# Side-chain changes in a minibinder against a bacterial response regulator

Target, a bacterial two-component system response regulator: MVKQRKGVTILIADDDEDDRLLLKEALEENALSHTLHFVEDGEELMNYLHRQGKYADLSEVALPNLILLDLNMPRKDGREALQEIKADPQLRRIPVVVLTTSQAEEDIEQSYDLGVSSFITKPVTFESLVQLMKTLGEYWFEIVELPTKR

Starting binder, a helical protein of 93 residues: SDYRELSPEEKEEAEEIIEKLRKILEELKRKVEEFKKLSKKEKIKLEDDLVLIMVVIEKMKYKYPEKKIFEIFERLLRINERLIREFYRLENQ

A model of the two together, with the target as the first chain:
Amino acid sequence: MVKQRKGVTILIADDDEDDRLLLKEALEENALSHTLHFVEDGEELMNYLHRQGKYADLSEVALPNLILLDLNMPRKDGREALQEIKADPQLRRIPVVVLTTSQAEEDIEQSYDLGVSSFITKPVTFESLVQLMKTLGEYWFEIVELPTKR
Amino acid sequence: SDYRELSPEEKEEAEEIIEKLRKILEELKRKVEEFKKLSKKEKIKLEDDLVLIMVVIEKMKYKYPEKKIFEIFERLLRINERLIREFYRLENQ
């Protein structure tokens, strides 16, 4: 059997339909093999991660390798969702990158207060998000998927 | 909270990853120290590298759950967090 190199499974919490379409197209154009799953608000995000509601049938599907979280989603504040993720022993293992449109937000400094880690707040444009996905694939393939056969 | 003993192969893998991460963090630290000399493109790349190294370290922390190894990844993560804080401090100047 031949094991194939696989990209990262990424859960993206973003309520903008144009972002979802553009990201899918950008992955295809750049031959990136990441698997993207989308949720549109914090309530849907937590239902997905807990396998509740319309996601109840996903009990056999592995949790994502990475969460990209937009804090400006409607319904259930992204900050509330982040707190719930970090409180759960299984969910807190999933790295979270918080997306923001401002480099100067107090959220960046507050998230690093008292040594709290497990997420990074990063200003993004769409183009920088595509570049982030390219670089993630390189690091993931080079480090996380280190060949155990050798 | 639940640690286990790693196999010899797993320990060798973790040690290789740790050495790679140390080298990457040393380079990133140098770039943060040279922040004012970086172009706009280079600053964007540095930010991406810092963010993605955090993602990798978090994943490795739970892939190799032996206490000593976990604690080494925790120290690497804190080094990366200090670099990220310094990056954004410099960018806001």

The site combines a hydrophobic surface (target L66, P95, V97, I120, L132, L136, Y139, W140, I143 and V144) with polar neighbours such as R93, S117 and S118. Binder helix 2 lies across it, presenting V51, L52, V55 and V56. Helix 3 reaches target Y112 and T121, while helix 1 meets target I143 and L146.

All structures and outcomes here come from computation, and none has been measured. Each mutant is made from the current lead, the best design so far, and compared with it.

## 1. L52→Y

With L52→Y, the mutant ranks far lower than the starting binder, which stays the lead. Leucine on helix 2 nestles among target L132, T135, L136 and Y139. The tyrosine mutant cannot be placed reliably, so its contacts are unknown, but the larger ring probably overfills this space.

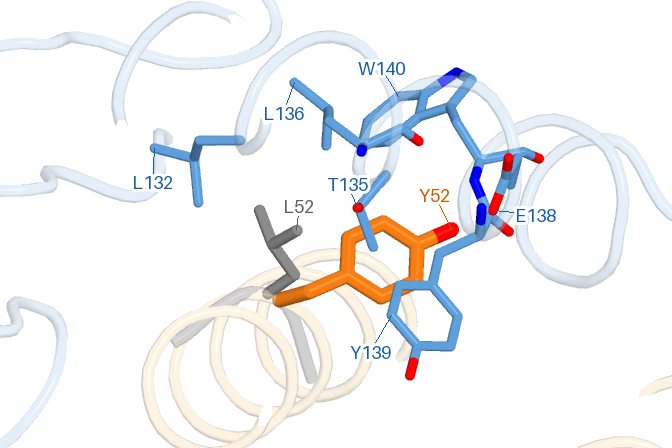
L52→Y overlaid on the starting pose near target L132, T135, L136 and Y139, with the old side chain gray, the new one orange and target residues blue. Throughout, dashed lines are the polar contacts of just the one model drawn; the description keeps to bonds found in a majority of the models.

## 2. V55→I

V55→I ranks far lower and is discarded. Valine, a turn further along helix 2, rests against target L66 and P95; with isoleucine, the binding arrangement is uncertain. Isoleucine is just one methylene larger, which suggests very little spare room.

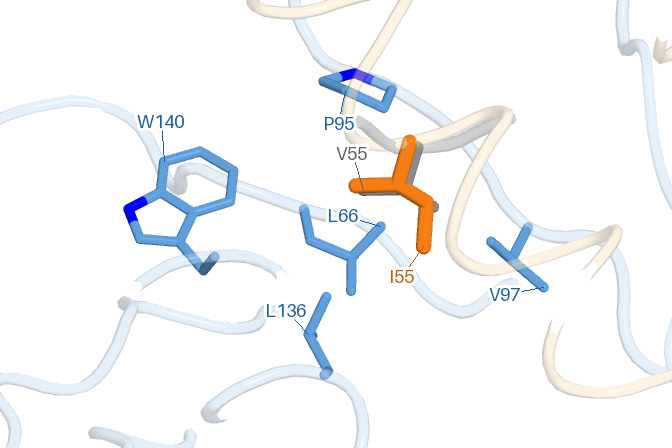
V55→I beside target L66, P95, V97, L136 and W140.

## 3. E58→H

The E58→H mutant ranks higher and becomes the current lead. Both side chains touch target P95 from helix 2, but glutamate hydrogen-bonds to target S118, whereas histidine bonds to the backbone of target R92. Binder M54 also gains contact with target S118. A largely neutral ring may suit the proline's surroundings better than a carboxylate does.

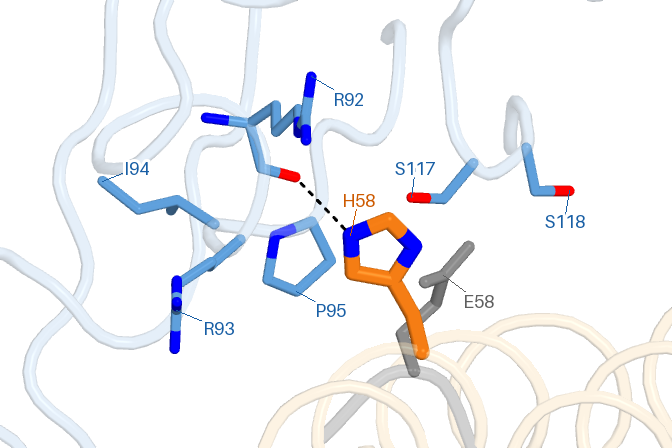
E58→H with target R92, R93, P95 and S118.

## 4. E91→K

E91→K leaves the ranking about the same and is not kept. Glutamate, late in helix 3, only grazes target Q103. Lysine hydrogen-bonds to target T121, and binder Y88 gains a bond to the backbone of target F119. At an interface edge, such bonds may simply replace ones made with water.

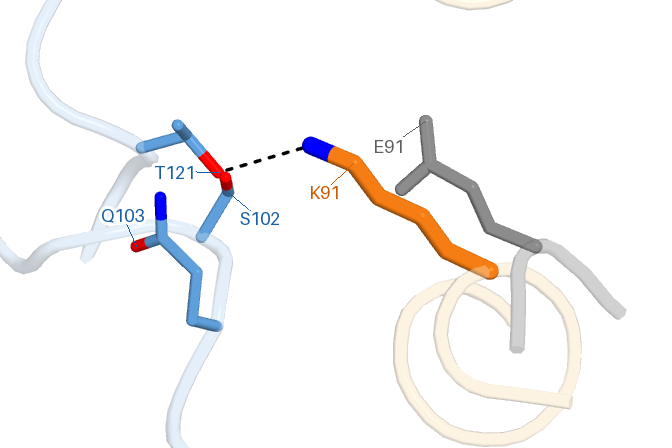
E91→K near target S102, Q103 and T121.

## 5. I17→R

I17→R ranks about level with the current lead, so isoleucine stays. In the lead, this helix 1 residue only brushes target I143 and L146. Arginine lies against both and hydrogen-bonds to the target backbone at I143, V144 and L146. The cost of immobilizing a long, flexible side chain may cancel the gain.

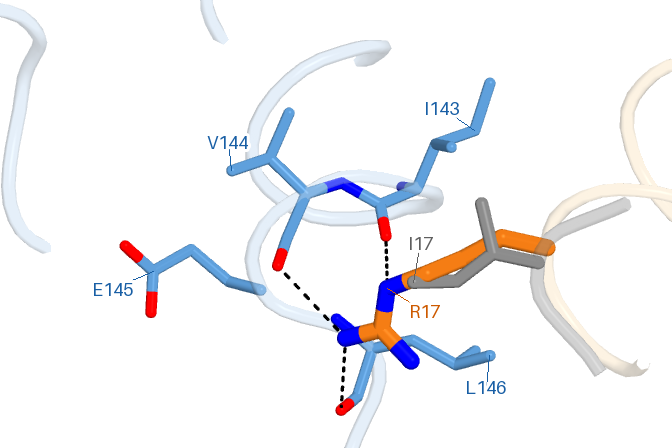
I17→R alongside target I143, V144 and L146.

## 6. E16→G

The ranking hardly moves with E16→G, and the change is dropped. Neither residue makes lasting contact with the target from this helix 1 position. Glycine often destabilizes helices, but no penalty is apparent here.

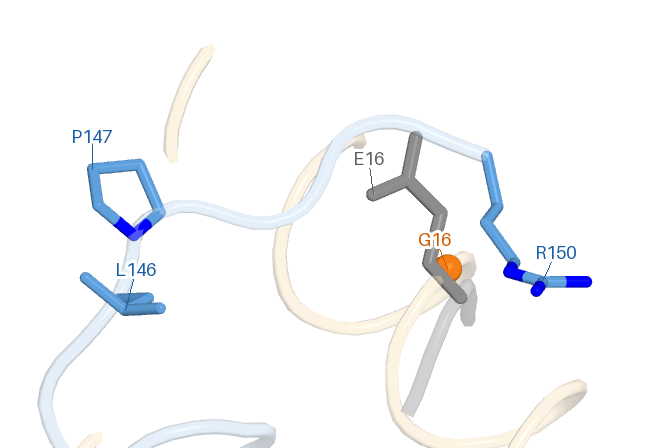
E16→G shown with target L146, P147 and R150.

## 7. L52→I

L52→I ranks higher and is carried forward. Isoleucine touches the same target residues as leucine: L132, T135, L136 and Y139. Elsewhere, binder D48 gains contact with target T135, and binder E47 loses its hydrogen bond to the backbone of target T121. Given the tyrosine result, this pocket seems to favor a leucine-sized aliphatic group, with isoleucine's branching perhaps fitting better.

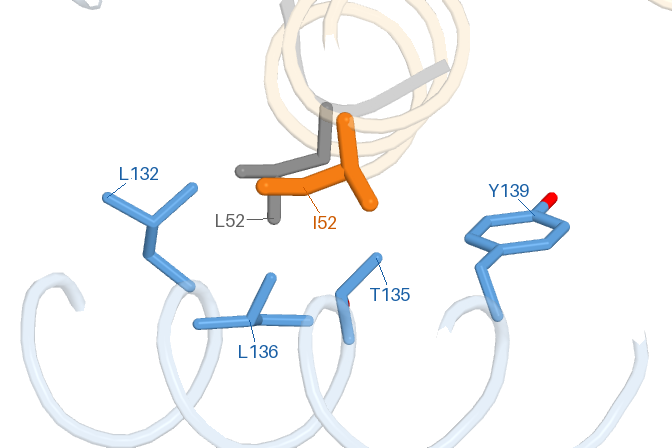
L52→I among target L132, T135, L136 and Y139.

## 8. M54→G

With M54→G, the mutant ranks higher and takes over as lead. Methionine on helix 2 lies against target S117 and S118, which glycine scarcely reaches. However, the backbone of binder V51 now hydrogen-bonds to target S118, and binder K20 and D48 gain contacts with target I143 and Q131, respectively. Binder H58 loses a bond to the backbone of target R93, and binder R85 leaves target Y112. Removing bulk plausibly lets the helix settle more favorably.

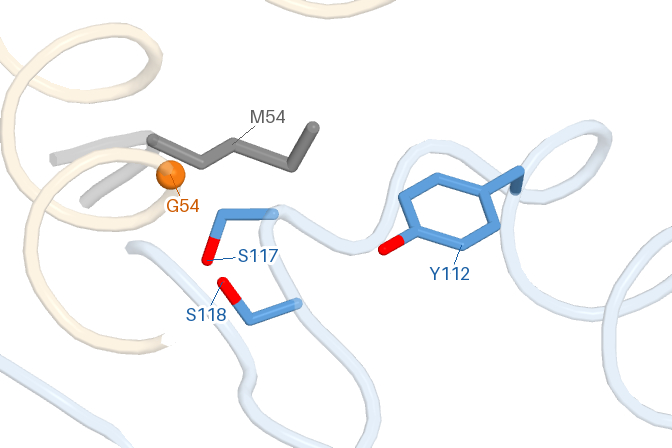
M54→G facing target Y112, S117 and S118.

## 9. Y62→Q

Y62→Q ranks far lower, so tyrosine is retained. Its ring, late in helix 2, lies against target R92 and R93, while glutamine reaches only R93. Contacts of binder K20 with target I143 and binder R85 with target I108 also disappear. A broad aromatic face probably supports these arginines better than a small amide can.

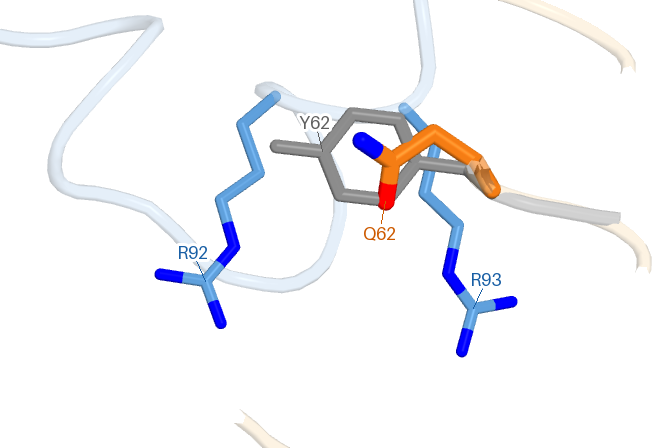
Y62→Q next to target R92 and R93.

## 10. D48→S

The D48→S mutant ranks higher and is the new lead. Serine on helix 2 keeps aspartate's contacts with target Q131, L132 and T135, and adds a hydrogen bond to T135. Binder E47 gains a bond to target S128, while binder E81 and Y88 meet target I108 and I120, respectively. The benefit could come from these additions or from removing a charge beside hydrophobic target L132.

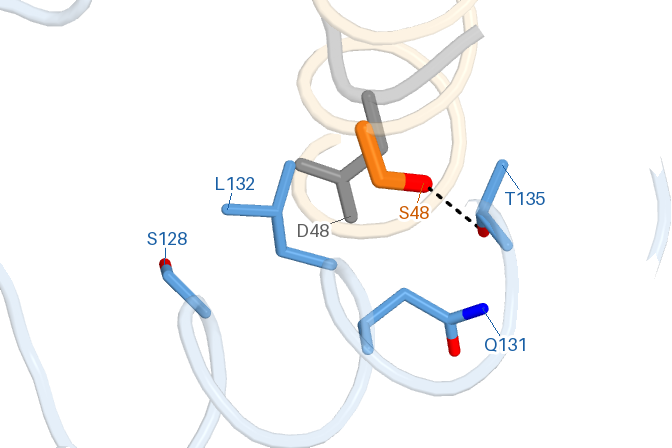
D48→S with target S128, Q131, L132 and T135.

## 11. D49→E

D49→E makes little difference to the ranking and is set aside. Aspartate on helix 2 hydrogen-bonds to target Y139, whereas the longer glutamate only skims target T135 and Y139. The salt bridge from binder K45 to target E138 also goes, suggesting that neither interaction is essential.

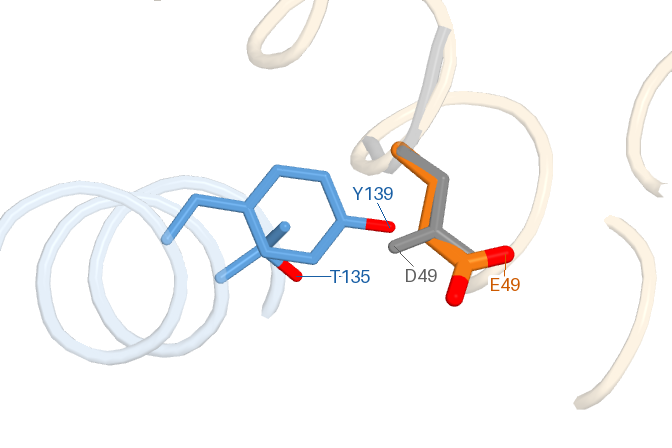
D49→E near target T135 and Y139.

## 12. S48→A

S48→A ranks about the same, and the lead keeps serine. Alanine still touches target Q131, L132 and T135, but loses the hydrogen bond to T135. Binder R78 gains contact with target Y112, and binder K45 loses its bridge to target E138. Serine's advantage over aspartate therefore probably owes more to removing the carboxylate than to adding a hydroxyl.

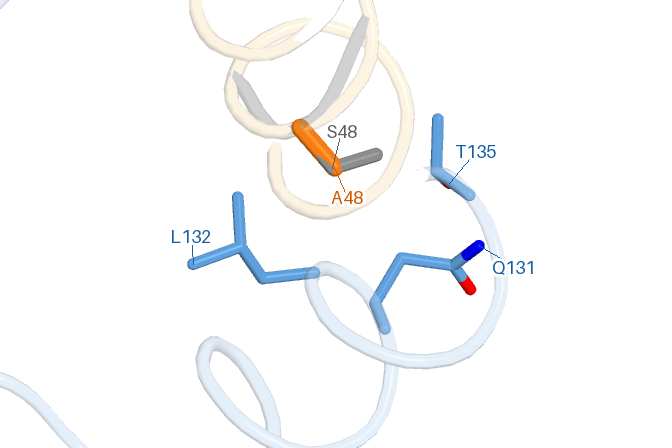
S48→A beside target Q131, L132 and T135.

## 13. V55→N

With V55→N, the mutant ranks lower and is not kept. Asparagine preserves valine's contacts with target L66 and P95 and adds hydrogen bonds to target S117 and S118. Target Y139 gains packing from binder D49 but loses it from binder V56. Stripping water from an amide in this hydrophobic spot likely costs more than the new bonds return.

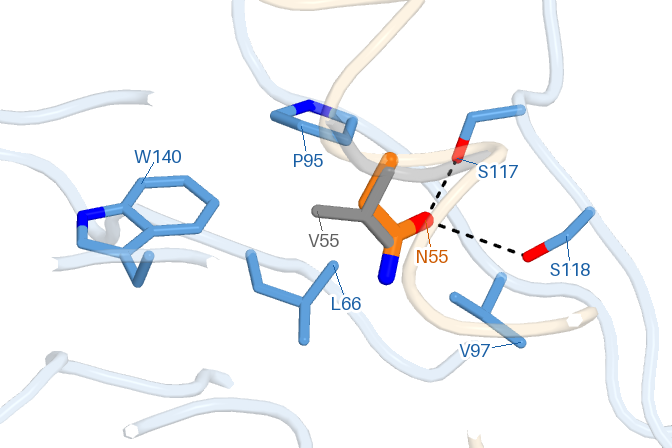
V55→N among target L66, P95, S117 and S118.

## 14. V56→I

V56→I roughly ties with the current lead, which stands. Valine on helix 2 contacts target Y139, I143 and V144, and isoleucine extends to W140 as well. Binder M60 reaches target I143 and binder K63 bonds to the backbone of target V144, while binder E81 loses target I108. Unlike binder position 55, this one appears to have room for an extra methylene.

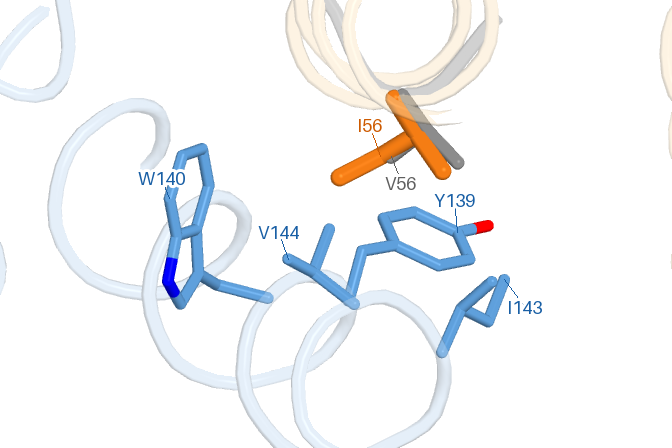
V56→I against target Y139, W140, I143 and V144.

## 15. S48→M

The ranking holds about steady with S48→M, so serine remains. Methionine touches target Q131 and L132 but gives up T135. Other contacts shift both ways: for example, binder R85 gains a salt bridge to target E109, and binder E47 loses its bond to target S128. Neutral residues of quite different sizes fare alike here, again pointing to charge as aspartate's likely drawback.

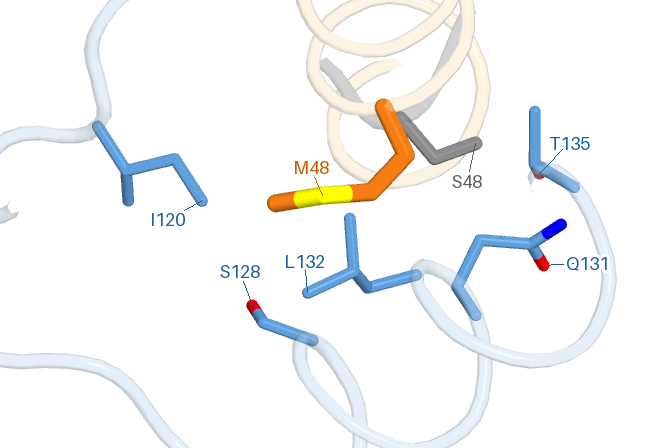
S48→M with target S128, Q131, L132 and T135.

## 16. R89→Q

R89→Q ranks on a par with the current lead and is not adopted. Either residue makes only glancing contact with target Q103 from helix 3, so this charge seems to matter little.

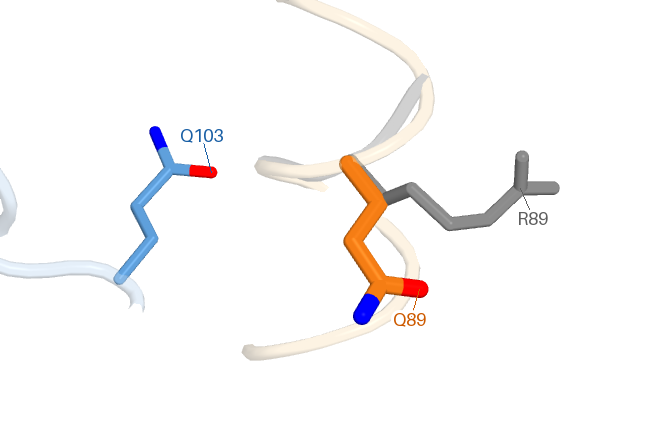
R89→Q near target Q103.

## 17. K45→T

After K45→T, the ranking is essentially unchanged, and lysine stays. Lysine on helix 2 touches target Q131 and forms a salt bridge with target E138; threonine barely reaches Q131. Binder S48 switches its hydrogen bond from target T135 to the backbone of target L132, and binder D49 loses its bond to target Y139. These polar links again look dispensable.

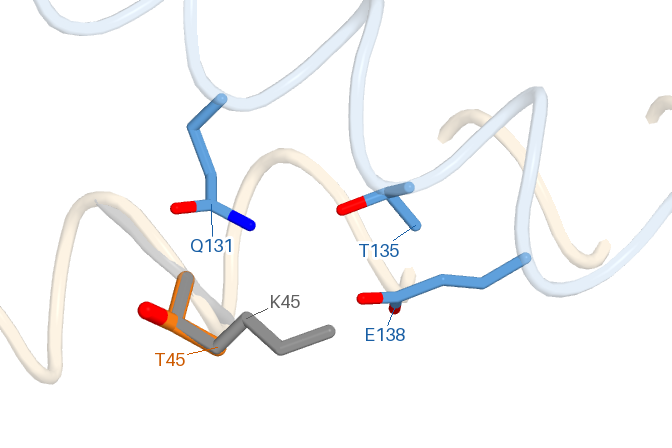
K45→T beside target Q131, T135 and E138.

## What this target wants from a binder

The best design is mutant 10, which carries D48→S/L52→I/M54→G/E58→H. It ranks far higher than the starting binder, and its interface is predicted with confidence.

Final sequence: SDYRELSPEEKEEAEEIIEKLRKILEELKRKVEEFKKLSKKEKIKLESDLVIIGVVIHKMKYKYPEKKIFEIFERLLRINERLIREFYRLENQ

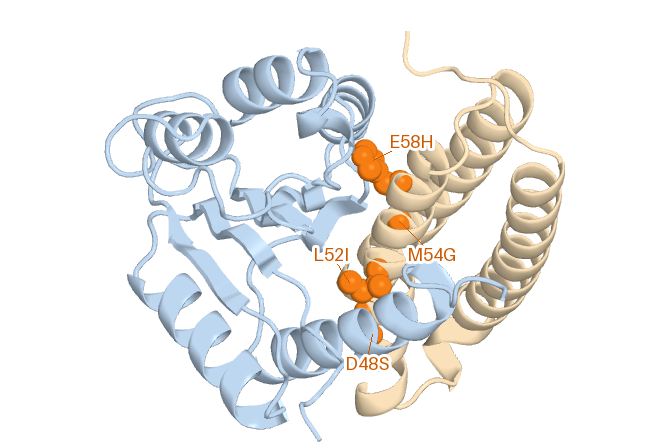
The whole final complex, with the target pale blue, the binder pale orange and the side chains that differ from the start as orange spheres.

The predictions favor a closely fitted hydrophobic core on binder helix 2. They prefer isoleucine at 52, against target L132, T135, L136 and Y139, and valine at 55, against target L66 and P95. Binder position 56 accepts valine or isoleucine.

Around that core, the favored binder has an uncharged residue at 48, glycine rather than methionine at 54, histidine at 58, and tyrosine at 62 against target R92 and R93. Helix 3 adds modelled contacts from binder I84 and Y88 around target F119, though neither position is varied here.

The predictions disfavor tyrosine at binder position 52, extra bulk or polarity at 55, glutamine at 62, and the original acidic residues at 48 and 58. Adding or removing polar contacts at 17, 45, 49 and 91 makes little difference, so predicted binding appears to depend more on central fit than on peripheral hydrogen bonds.